A tyrosine stands among the helices of this site, offering a binder both an aromatic ring and a hydroxyl group. Beside it runs a strip of nonpolar side chains bordered by charged ones. The target is an RNA polymerase sigma-70 region 2 domain-containing protein from Paenibacillus, possibly just one domain of it. Every structure and outcome here is computed, and none is measured.

Target sequence: MDTDELIELVRLHGKSIYGFCYKLTGNKEDTDDLYQETFLKAVKLRPKMDASRNPKAFLISIAIRLHDRRAFGRSAVSGCV

Starting binder: PLSDRERRRIAKRLFSLLDRLITGPAAGLVPRSTLRAIMSAIIRLVDGSPVTPEDLEIAAAAVAGAAAAYREYLA

The tyrosine is target Y35. From the binder's first helix, D19 hydrogen-bonds to it and F15 lies against it, also touching target V10, Q36 and F39. From the second helix, M39 and I43 meet target L6, while R32 and R36 form salt bridges with target D4. Each trial mutates the template, the best design so far, and is compared with it.

With R36->F, the binder is predicted to bind far worse. The original arginine, on the second helix, rests against target D4 and pairs with its charge. The variant has no reliable docked position, so its contacts cannot be read. Phenylalanine offers a carboxylate neither charge nor hydrogen bonds, a likely reason for the loss.

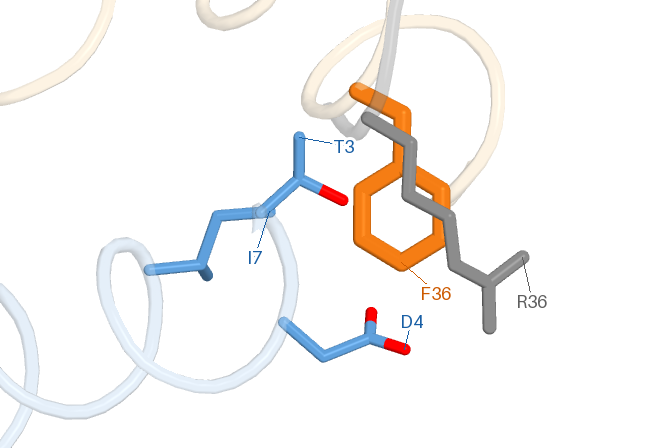
R36->F near target T3, D4 and I7, with the variant laid onto the earlier pose; the old side chain is gray, the new one orange and the target's residues blue. Each close-up shows one of several predicted models, with close polar atoms joined by dashes; a bond that most other predictions lack is treated as absent in the text.

T23->S leaves predicted binding about the same. Threonine, on the first helix, touches target V10, whereas serine, a methyl group smaller, makes no lasting contact. That small nonpolar touch seems to be worth little, and the template stays.

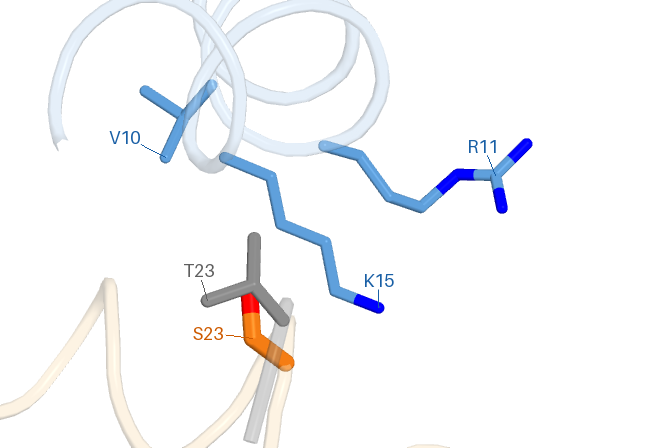
T23->S with target V10, R11 and K15.

K12->V is also predicted to bind about as well as the template. The first-helix lysine forms salt bridges with target D33 and E37 and leans on E37 and L40. Valine keeps only L40, which binder V46 no longer reaches. Exposed salt bridges compete with water, which may explain why these are dispensable.

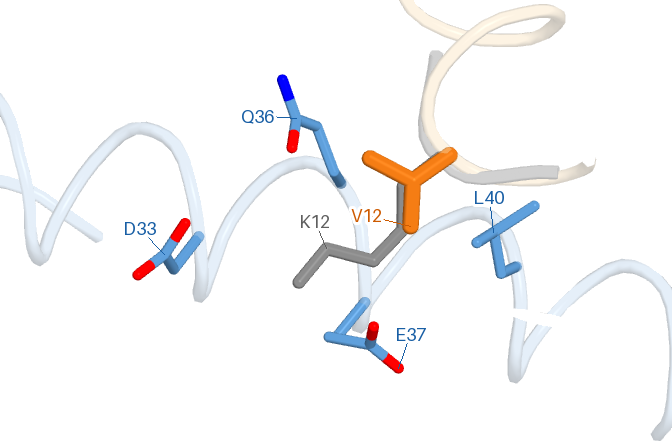
K12->V with target D33, Q36, E37 and L40.

The pair F15->L/I43->L is predicted to bind worse. Leucine at 15 keeps target Q36 and F39 and adds L40, but gives up V10 and Y35. Leucine at 43 retains target L6 and V43 and adds R46, while binder V46 loses L40. Losing the broad aromatic ring is a plausible cause, although the two mutations are not separated.

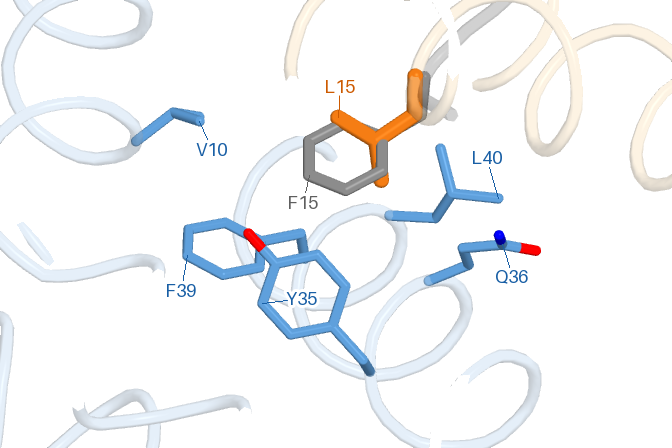
F15->L with target V10, Y35, Q36, F39 and L40.

For T23->S/A37->S, predicted binding is essentially unchanged. Serine at 23 again lets go of target V10. Position 37, on the second helix, stays clear of the target as either alanine or serine, so the added hydroxyl has no partner across the interface.

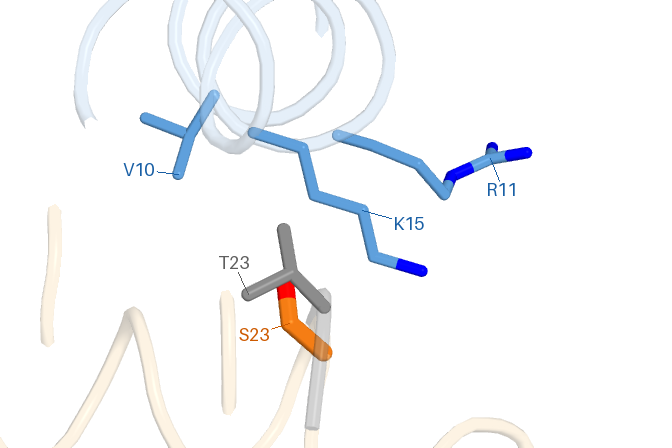
T23->S with target V10, R11 and K15.

R8->L/L35->F makes no clear difference to predicted binding. Arginine and leucine at position 8 both merely graze target L40, and phenylalanine at 35 rests on target I7 as leucine does. Neither new side chain finds a new partner, and neither is kept.

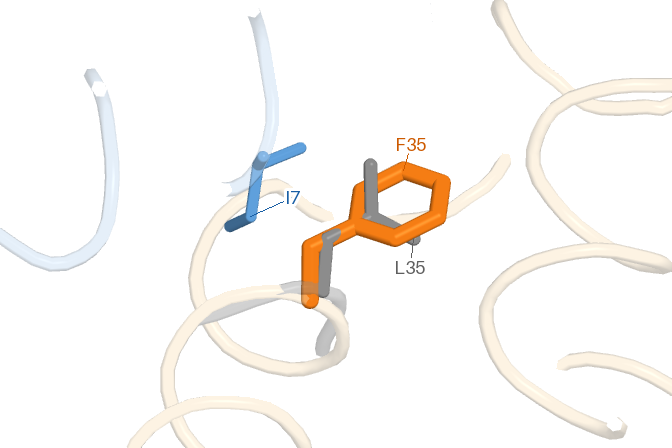
L35->F with target I7.

The binder carrying F15->M/R36->K is predicted to bind worse. Lysine preserves the salt bridge to target D4. Methionine touches target F39 and L40 but abandons V10, Y35 and Q36, and binder V46 again loses L40. As with leucine, removing the ring at 15 uncovers V10 and Y35, which makes it the likelier cause, though the lysine may contribute.

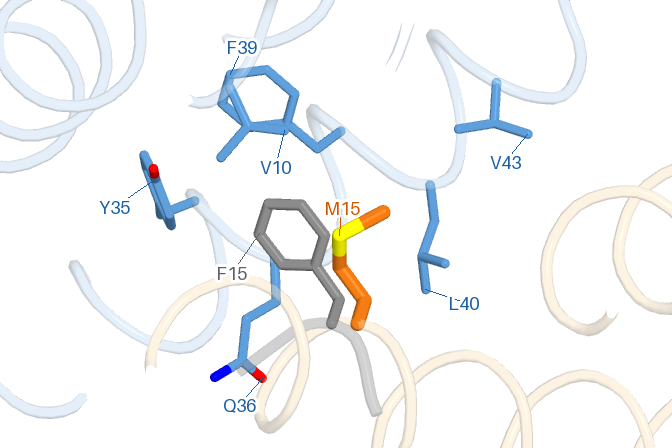
F15->M with target V10, Y35, Q36, F39, L40 and V43.

A66->P is predicted to bind better and becomes the template. Position 66 lies in the third helix, and neither residue there has a persistent contact with the target, so contacts do not explain the gain. Proline restricts the backbone and usually bends or interrupts a helix, so an indirect effect on the binder's shape is possible.

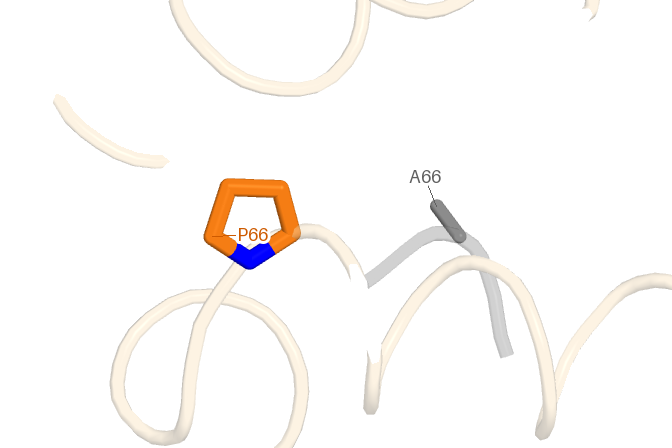
A66->P, with the old binder laid onto the new pose and no target residue near enough to draw.

With T23->R/Y73->H, the binder is predicted to bind better, and both mutations join the template. In the preceding template, T23 no longer holds any target contact. Arginine extends along target V10 and G14 and hydrogen-bonds to Y35, its long chain suiting the room that a glycine leaves. Position 73, in the third helix, stays off the target before and after. The contacts point to R23, but the histidine's share is unknown.

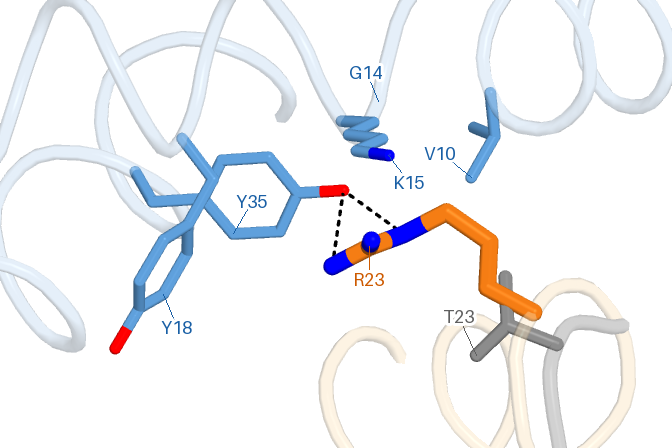
T23->R with target V10, G14, K15, Y18 and Y35.

D19->N/D47->E is predicted to bind worse. Asparagine still lies against target Y35 and hydrogen-bonds to it, and glutamate, on the second helix, still pairs with target R46. The contacts therefore give no explanation. A neutral amide may be a weaker acceptor than aspartate, or the longer acid may fit less well.

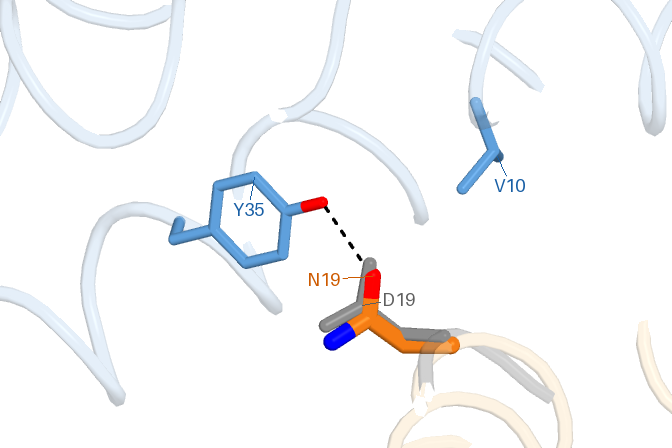
D19->N with target V10 and Y35.

Predicted binding holds level with S16->R. Serine, on the first helix, only brushes target Q36, and arginine does no more. The position apparently has room for a long cation but gives it little to hold.

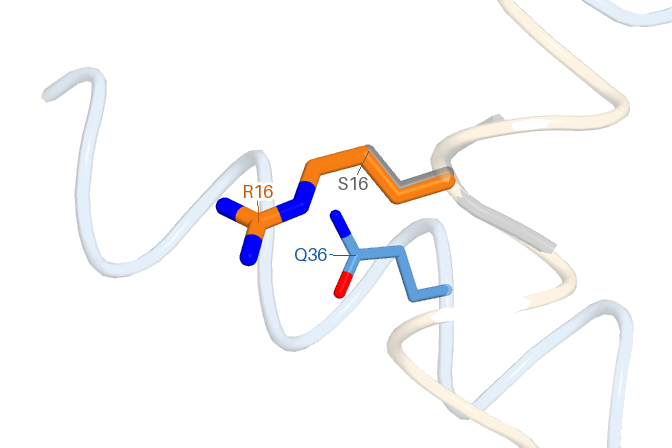
S16->R with target Q36.

The combination A11->P/I22->L is predicted to bind worse. Proline keeps alanine's contact with target L40. Leucine at 22 retains target I7 and V10 but loses R11, while binder R23 loses G14 and binder L35 loses I7. Proline lacks the backbone NH that a helix uses and may distort the first helix, but leucine's different branching could also disturb its neighbours.

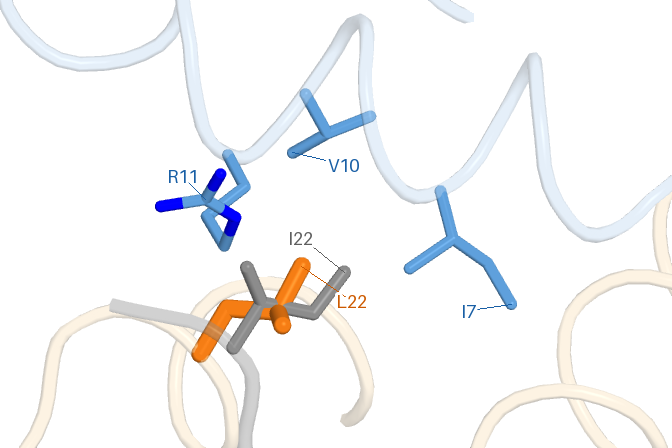
I22->L with target I7, V10 and R11.

S16->R/I22->A is predicted to bind about the same as the template. Arginine at 16 again just skims target Q36. Alanine at 22 gives up target I7 and V10 and scarcely reaches R11, against which binder R23 now settles. Since S16->R alone is neutral, the bulk of I22 appears dispensable here, perhaps because R23 compensates.

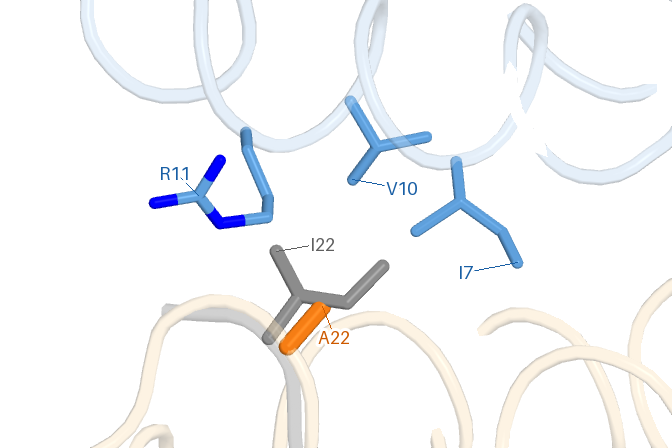
I22->A with target I7, V10 and R11.

R8->Q/L29->E brings no appreciable change in predicted binding. In this template R8 sits near the like charge of target K44, and glutamine replaces that encounter with a hydrogen bond to target E37. Loop position 29 stays away from the target either way. The exchange looks favorable chemically, yet the pair gains nothing and is not kept.

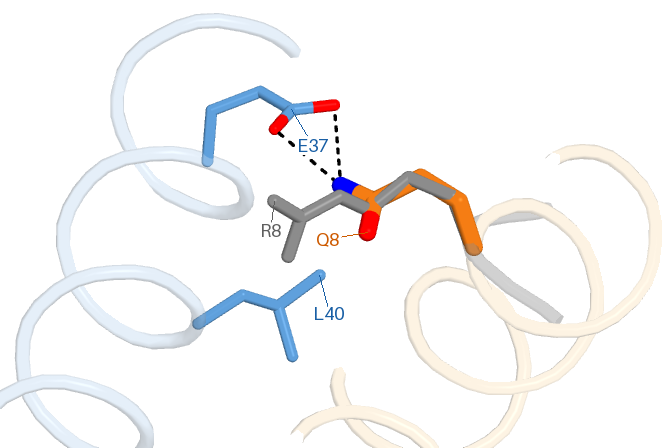
R8->Q with target E37 and L40.

On its own, L35->F is predicted to bind worse. Phenylalanine still meets target I7, but binder I22 loses that residue, while binder I42 gains target V43. The larger ring may crowd the space around I7 and shift the packing. It was neutral alongside R8->L in the starting design, so its cost seems to depend on context.

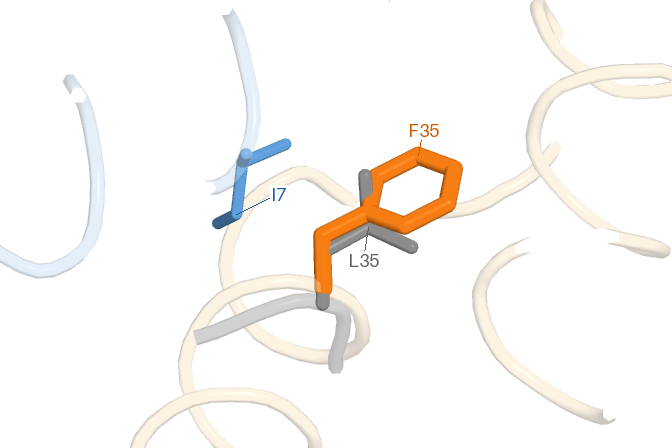
L35->F with target I7.

Reversing a charge with D47->K gives a binder predicted to bind worse. Aspartate forms a salt bridge with target R46, whereas lysine loses it and makes only glancing contact with target V43. A cation is probably ill suited to an edge lined by target K44 and R46.

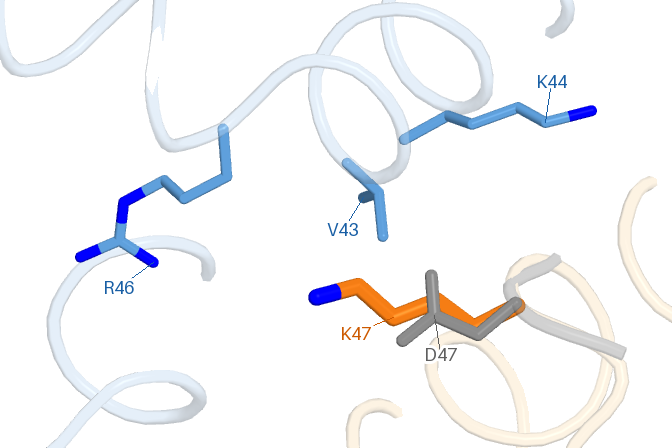
D47->K with target V43, K44 and R46.

S16->D is predicted to bind far worse. Serine's faint contact with target Q36 disappears, and the binder docks in a different pose. So slight a contact hardly accounts for the loss. Repulsion from target D33 and E37, which flank Q36, is a possible cause and would fit the tolerance of arginine here.

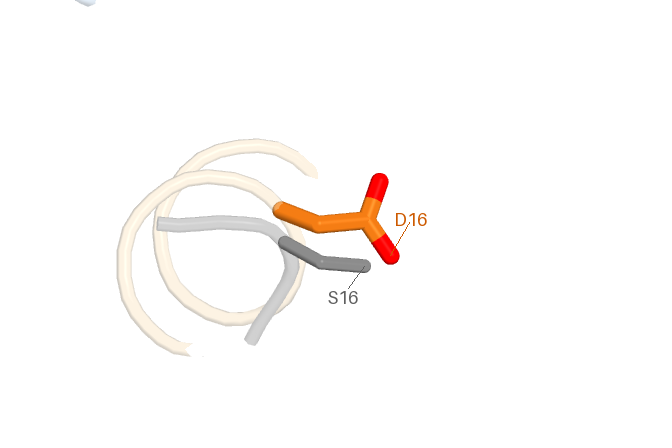
S16->D, with the old binder laid onto the new pose and no target residue near enough to draw.

With I22->R/R23->W, the binder is predicted to bind far worse. Arginine at 22 leaves target I7 and V10 and touches only R11, another cation. Tryptophan at 23 loses target V10, G14 and the hydrogen bond to Y35, and just grazes K15. Because alanine at 22 is tolerated, lost bulk there is an unlikely explanation. The misplaced charge and the removal of R23 are better candidates, singly or together.

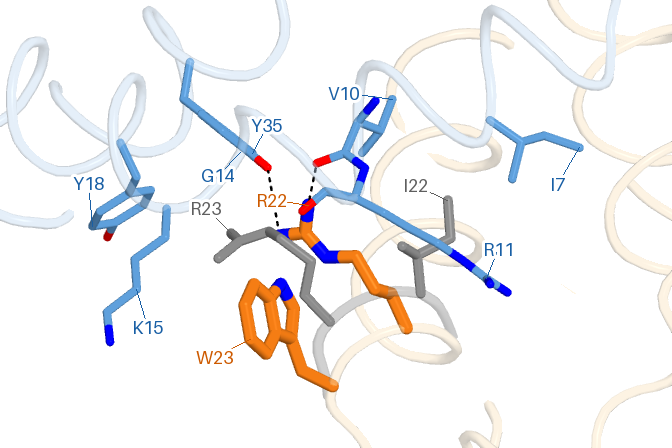
I22->R/R23->W with target I7, V10, R11, G14, K15, Y18 and Y35.

The best design overall carries T23->R/A66->P/Y73->H. It is predicted to bind far better than the starting binder, and its interface is modelled with confidence.

Final binder: PLSDRERRRIAKRLFSLLDRLIRGPAAGLVPRSTLRAIMSAIIRLVDGSPVTPEDLEIAAAAVAGPAAAYREHLA

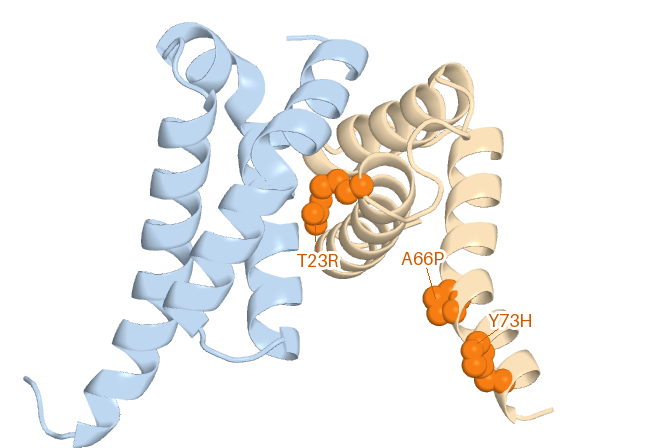
The final complex, with the target pale blue, the binder pale orange and the side chains that differ from the start as orange spheres.

The predictions favor a binder that surrounds target Y35, with an aromatic ring at 15 reaching across V10 and F39, an aspartate at 19 for the hydroxyl, and an arginine at 23 running past G14. These preferences rest largely on paired mutations. Aliphatic side chains at binder 35, 39 and 43 cover target I7 and L6, although M39 is never varied. At the borders, the predictions favor complementary charge: arginine at binder 36, beside the untested R32, for target D4, and aspartate at 47 for target R46. Proline at 66 helps for reasons the contacts do not reveal.

Binder positions 8 and 12 appear permissive, and 22 can shrink to alanine. The predictions argue against an acid at 16, a cation at 47, phenylalanine at 36 and, in the improved template, phenylalanine at 35. With less certainty, they also disfavor removing the ring at 15, putting proline at 11, and placing arginine at 22 together with tryptophan at 23.